The target was a GHKL domain-containing protein from Ligilactobacillus salivarius.

Target sequence: MNRIFQNNIQYSFECRIVIENLSNKYNSFDIVRILGIVYDNAIEESLEFGDEAKIDTMIYQENGELEIEIRNRYRDTDLTIQDIKKSGFTTKKNHDGLGLANIEELSQSYNDIFINYQIKDGWFTFLMVMSI

Starting nanobody, numbered sequentially along the chain: QVQLVESGGGLVQAGGSLRLSCAASGSIIYLYRAGWYRQAPGKQRELVAAISPIGRTEYADSVKGRFTISRDNAKNTVYLQMNSLKPGDTAVYYCNLIPSGRWFREAYWGQGTQVTVSS

A model of the two together, with the target as the first chain:
Amino acid sequence: MNRIFQNNIQYSFECRIVIENLSNKYNSFDIVRILGIVYDNAIEESLEFGDEAKIDTMIYQENGELEIEIRNRYRDTDLTIQDIKKSGFTTKKNHDGLGLANIEELSQSYNDIFINYQIKDGWFTFLMVMSI
Amino acid sequence: QVQLVESGGGLVQAGGSLRLSCAASGSIIYLYRAGWYRQAPGKQRELVAAISPIGRTEYADSVKGRFTISRDNAKNTVYLQMNSLKPGDTAVYYCNLIPSGRWFREAYWGQGTQVTVSS
């Protein structure tokens, strides 16, 4: 069963909001793929986290920018973002094309996409900022 | 633990120019909305200029056209070019880094640098 299909169904509204509010300079397939990877990772971590799992999404506009934040419950850890980038989410999905590496690759061609990650207070948080 | 060090302040005659610099420890400013604030004696601290991680800028009305904020992510430094300075620009200027997004990390503040504009 394809997890991407399930993710697209569950989070298609959030992706549509993002795509409908972006400037035409962004290839929507790139944005959908980035968000799909993020939600896949969040769902996979949530399935392993158990009854206290949660995935939150926040989308808002400010100062000509669209911001999307996606966070999931995550184990308390001393891991840094650099440590996670080295692992490339290797503990999550066994597919060709690593999650974080693919996100970085898809975003590199854009001068005005900003992506950041944080692990803090029991959450893994993804942030993406784009032009409207 | 991020440290921000402002420099470039000082005494200048009205009509003159100064360039403020804010150097951050570590290679981290690309992660933040960076800003310059100022506080004159007896006044509340106010935003002067800000620049987002993707380069969008915002200015207080009182400085538009005279001040320019910029950043150099490779040097991990934020700048404020101040031209056509007026005595009313006299203040302590503070650099800060504020996360973009609501769930992200705490803001950082510098210790401030004095700018004094004489008539």

All structures and binding changes described here were computed predictions, with nothing measured at the bench.

The first variant, P99->E in the nanobody's CDR3, was predicted to improve binding greatly. The proline had made no stable contact, and the glutamate only grazed target Q118, but the pose shifted. Binder Y32 gained a hydrogen bond to target E67 and contact with L127, and binder Y30 met target N116, while binder L31 and W103 lost some contacts. Removing proline's backbone constraint may have let the loop settle differently. This variant became the parent sequence.

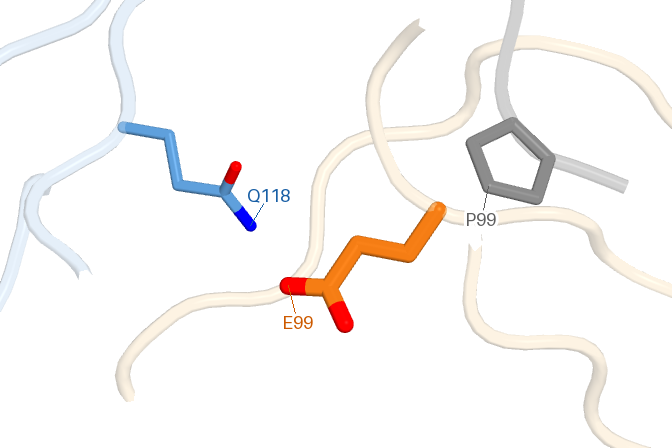
P99->E near target Q118, with the old side chain in gray, the new one in orange and the target residue in blue. Throughout, dashed lines are the polar contacts of just the one model drawn; the description keeps to bonds found in a majority of the models.

With W103->D in CDR3, computed binding went down sharply, and the mutation was discarded. The tryptophan had lain across target D56, T57, M58, E69 and R71, whereas the aspartate variant could not be placed reliably. A small carboxylate probably could not replace a broad ring on this strand surface, especially beside two acidic residues.

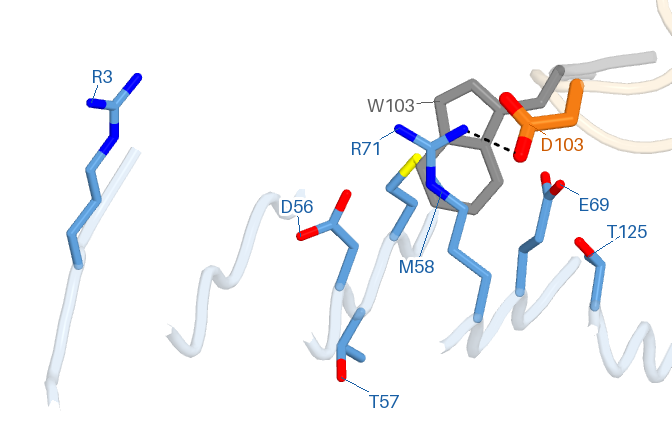
W103->D with target D56, T57, M58, E69, R71 and their neighbors.

G101->K/F104->Q, both in CDR3, was predicted to impair binding and was not kept. The glycine had sat lightly against target E67, E69 and L127, while the lysine brought a positive charge close to target K120. The glutamine held none of the phenylalanine's contacts with target Q118, K120, D121 and W123, and the pose moved. Charge repulsion, lost contact or both could have been responsible.

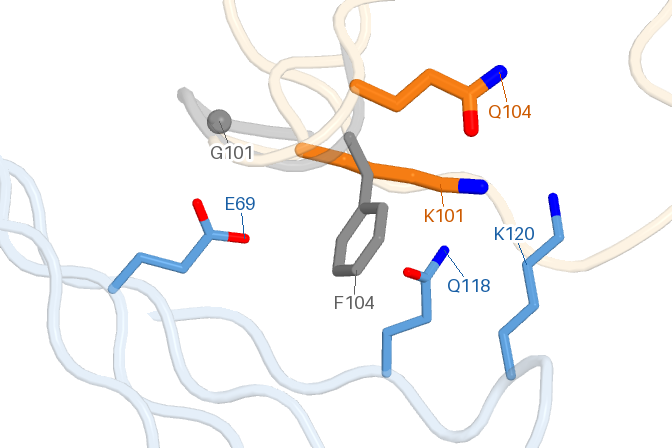
G101->K/F104->Q near target E69, Q118 and K120, with the old binder overlaid on the new pose.

I54->L in CDR2 left computed binding essentially unchanged. Leucine covered the same target residues as isoleucine: E65, D112, I113, F114, V129, M130 and S131. This partly hydrophobic patch apparently accepted either branching pattern in a side chain of that size. The parent sequence kept its isoleucine.

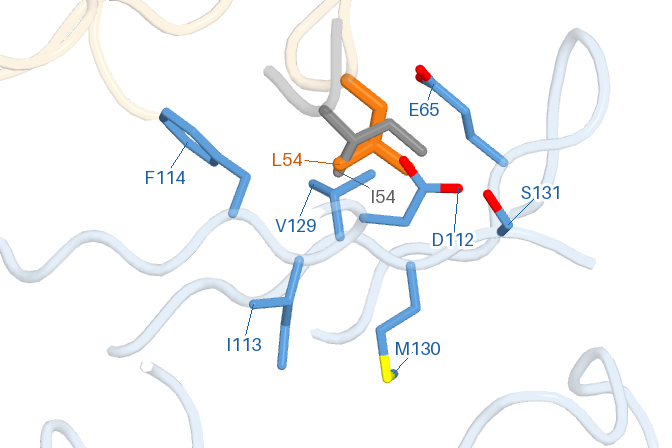
I54->L among target E65, D112 to F114 and V129 to S131.

The CDR1 mutation Y32->L was predicted to be harmful, so the tyrosine stayed. It had hydrogen-bonded to target E67 and rested against L127, whereas leucine only brushed E67. A salt bridge from binder R33 to target E65 also disappeared. Leucine has neither the reach nor the hydroxyl of tyrosine, which likely made it a poorer neighbor for these acidic residues.

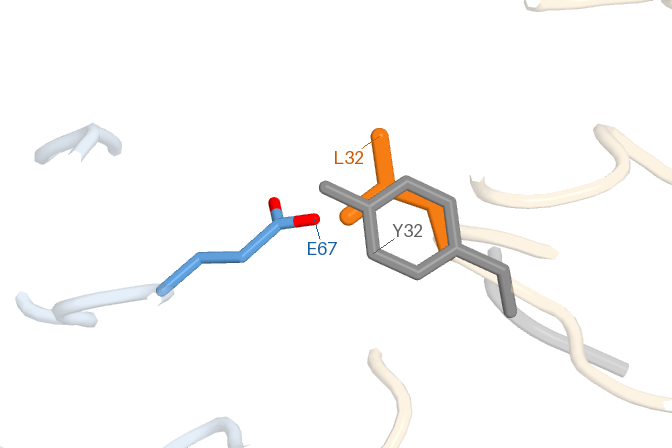
Y32->L beside target E67, with the old binder overlaid on the new pose.

S27->N in CDR1 made no appreciable difference to predicted binding and was not adopted. Neither side chain engaged the target consistently. A few contacts changed elsewhere, but the outcome fit an exchange of small polar residues outside the interface.

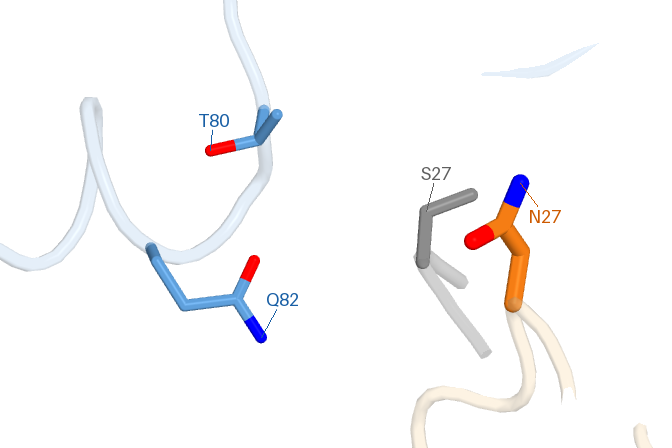
S27->N with target T80 and Q82.

Computed binding fell steeply with Y30->R/R33->L in CDR1, and the parent sequence stood. At binder position 30, the tyrosine's contact with target N116 gave way to an arginine lying against F114. At position 33, leucine gave up the salt bridge to target E65 and found no new partner. Losing that charge pair was a plausible cost, though neither mutation was tested alone.

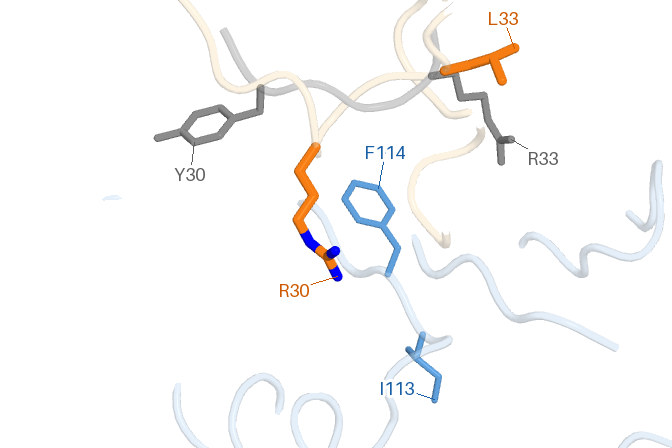
Y30->R/R33->L near target I113 and F114, with the old binder overlaid on the new pose.

I28->D/F104->N, spanning CDR1 and CDR3, was predicted to be helpful. Binder position 28 had no lasting contact before or after. At 104, the phenylalanine's spread over target Q118, K120, D121 and W123 narrowed to an asparagine hydrogen-bonded to Q118, and a short amide may have suited that largely polar spot. Elsewhere, binder L31 regained target F114 and binder E58 hydrogen-bonded to target N63, while binder Y30 and Y32 lost the contacts gained earlier. Both mutations joined P99->E in the new parent sequence.

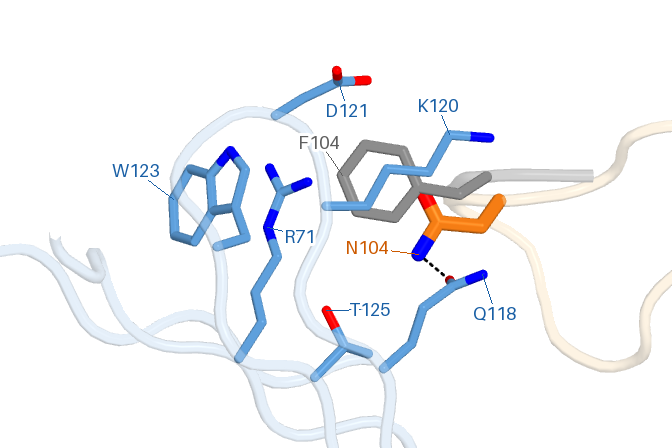
F104->N with target R71, Q118, K120, D121, W123 and T125.

S52->K/S100->R, in CDR2 and CDR3, was predicted to impair binding severely and was dropped. The lysine replaced serine's hydrogen bond to target E65 with a salt bridge. The arginine bridged to target E65 and E67, where its serine had merely skimmed F114 and L127. However, binder I54 lost target I113 and V129, and binder L31 lost target F114. The long side chains seemed to buy their charge pairs at the expense of hydrophobic packing.

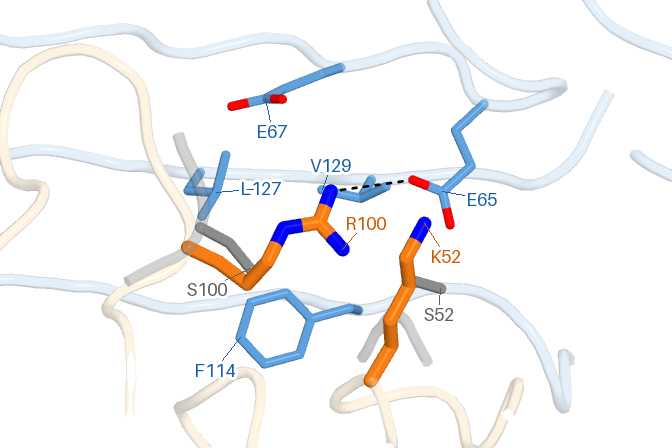
S52->K/S100->R with target E65, E67, F114, L127 and V129.

For Y30->L/R33->P, computed binding went far down, and neither mutation was retained. The leucine settled against target N116 in place of tyrosine's faint contact with F114, and the proline lost arginine's slight touch on target N63. The pose shifted, and the bond from binder E58 to target N63 broke. Both variants that replaced binder R33 thus fared badly, even though its salt bridge was absent from this parent sequence. That hinted at a structural role, but both had also changed Y30.

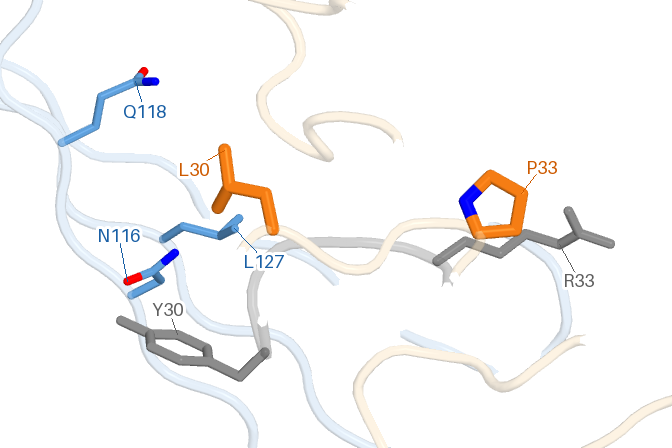
Y30->L/R33->P near target N116, Q118 and L127, with the old binder overlaid on the new pose.

D28->I/Y30->S was predicted to be harmless but offered no gain, so the parent sequence remained. Binder position 28 still had no steady partner, and serine at 30 grazed target F114 as tyrosine had. Neither the aspartate nor the aromatic ring appeared necessary. This pointed toward F104->N as the useful half of the earlier pair, although the accompanying Y30->S prevented a clean test.

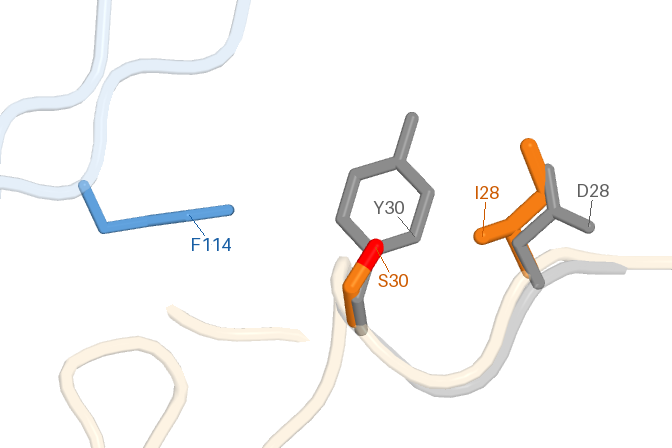
D28->I/Y30->S with target F114.

The single mutation S52->N lowered computed binding and was set aside. Asparagine preserved the hydrogen bond to target E65, yet binder I54 traded target V129 and M130 for S131, and binder R56 came away from target G64. Even a modest increase in size here seemed to disturb how the neighboring CDR2 residues were seated.

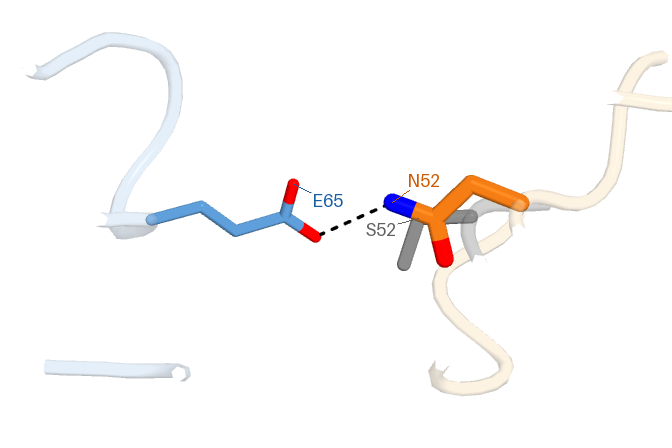
S52->N beside target E65.

S52->K/E106->D was predicted to be harmful and was not carried forward. In CDR3, aspartate maintained the glutamate's salt bridge to target K120. The lysine again paired with target E65, while binder I54 lost target I113 and binder E58 lost its bond to target N63. The pattern was consistent with crowding at position 52, though a cost from the shorter acid could not be excluded.

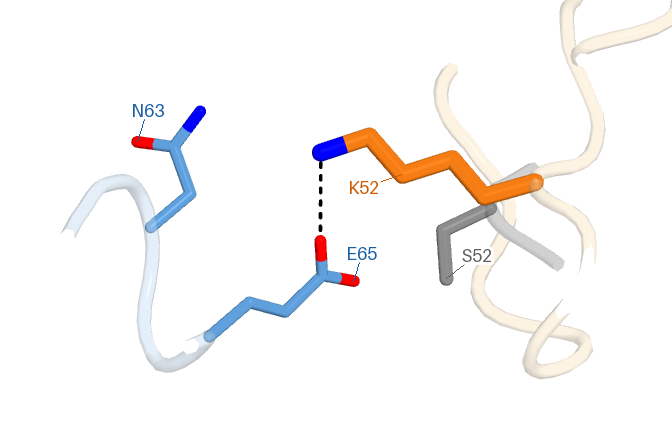
S52->K with target N63 and E65.

Computed binding held level with Y30->S/E99->N, leaving the parent sequence as it was. Old and new residues alike made only glancing contact, binder position 30 with target F114 and position 99 with target Q118. A negative charge at 99 therefore looked dispensable, supporting the idea that P99->E had helped by removing proline.

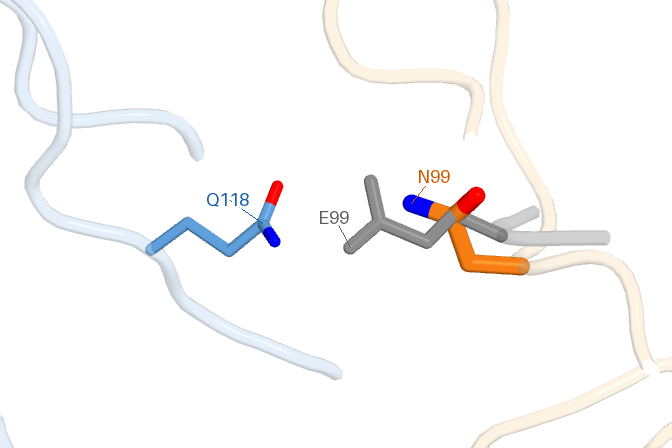
E99->N near target Q118.

S52->K/S100->G was predicted to be very harmful and was rejected. The glycine, like the serine before it, touched the target only lightly. The lysine formed its salt bridge to target E65, but binder I54 lost contact with target E65, I113 and F114. Since binder position 100 had shrunk this time, bulk there could not explain the loss, and suspicion fell again on the lysine, although it was never tried alone.

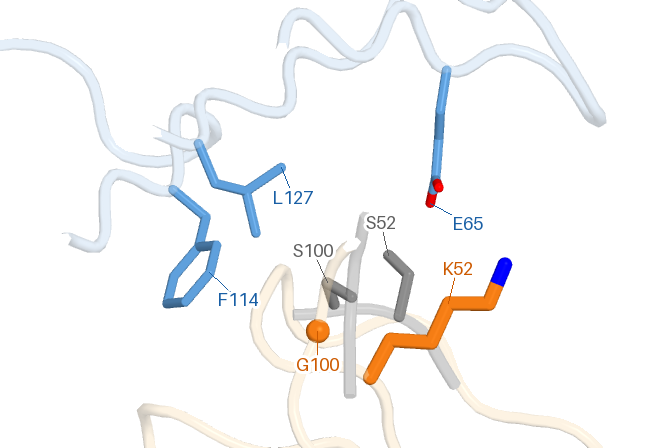
S52->K/S100->G with target E65, F114 and L127.

With S52->T/G101->Q, computed binding dropped by a wide margin, and the parent sequence was retained. Threonine kept the hydrogen bond to target E65, and glutamine pressed against target Q118, T125 and L127, far more contact than glycine had made. Meanwhile, binder I54 lost target I113 and M130. Added bulk at either position may have pushed the loops out of their close fit.

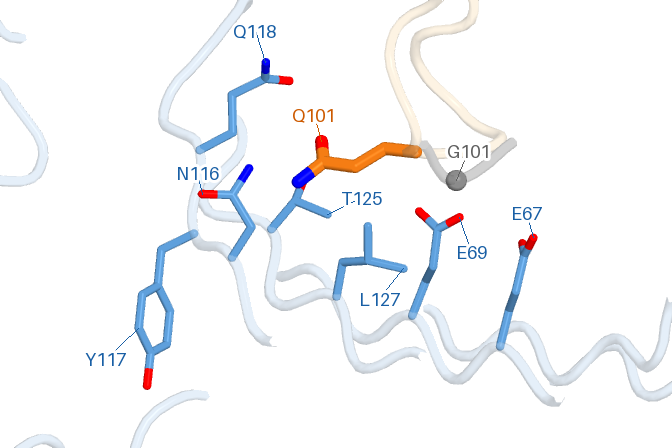
G101->Q with target E67, E69, N116 to Q118, T125 and L127.

I54->V/R56->A in CDR2 was predicted to impair binding and was not taken up. Valine held most of isoleucine's patch but no longer reached target M130. Alanine still touched target E65 but lacked arginine's contact with G64 and its hydrogen bond to the N63 backbone. Shortening either side chain could have loosened the loop's hold.

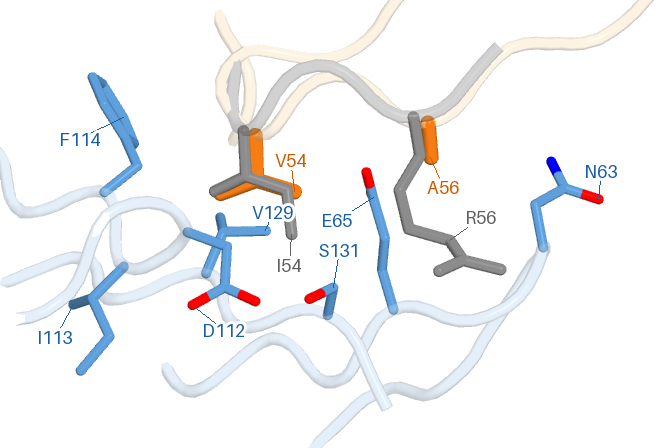
I54->V/R56->A with target N63, E65, D112 to F114, V129 and S131.

The best design overall carried I28->D/P99->E/F104->N. It was predicted to bind far better than the starting nanobody, with moderate confidence in the modelled interface.

Final sequence: QVQLVESGGGLVQAGGSLRLSCAASGSDIYLYRAGWYRQAPGKQRELVAAISPIGRTEYADSVKGRFTISRDNAKNTVYLQMNSLKPGDTAVYYCNLIESGRWNREAYWGQGTQVTVSS

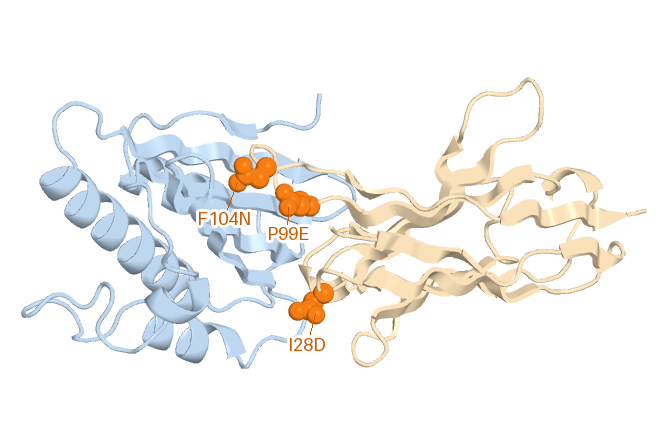
The final complex, with the target in pale blue, the binder in pale orange and the side chains that differ from the start as orange spheres.

The predictions favored a binder with two nonpolar anchors. One was the large ring of binder W103 across target D56 to M58, E69 and R71. The other was isoleucine or leucine at binder position 54, on the patch around target I113, F114, V129 and M130, supported by binder L31 and P53. Polar contacts surrounded them. In CDR2, S52, R56 and E58 hydrogen-bonded to target E65 or N63. In CDR3, R102 paired with target E62 and E67, the short amide of N104 bonded to target Q118, and an acid at 106 met target K120.

The predictions also favored glutamate or asparagine over proline at binder position 99, a small serine at 52, and keeping Y32, R33, S100 and G101, though the last three were changed only in pairs. Binder positions 27, 28 and 30 allowed some variation. The changes to avoid were replacing the tryptophan with a small acid, trimming positions 54 and 56 together, and adding bulk at 52 or 101. New salt bridges to this acidic surface never raised computed binding when they came with a loss of packing around binder I54.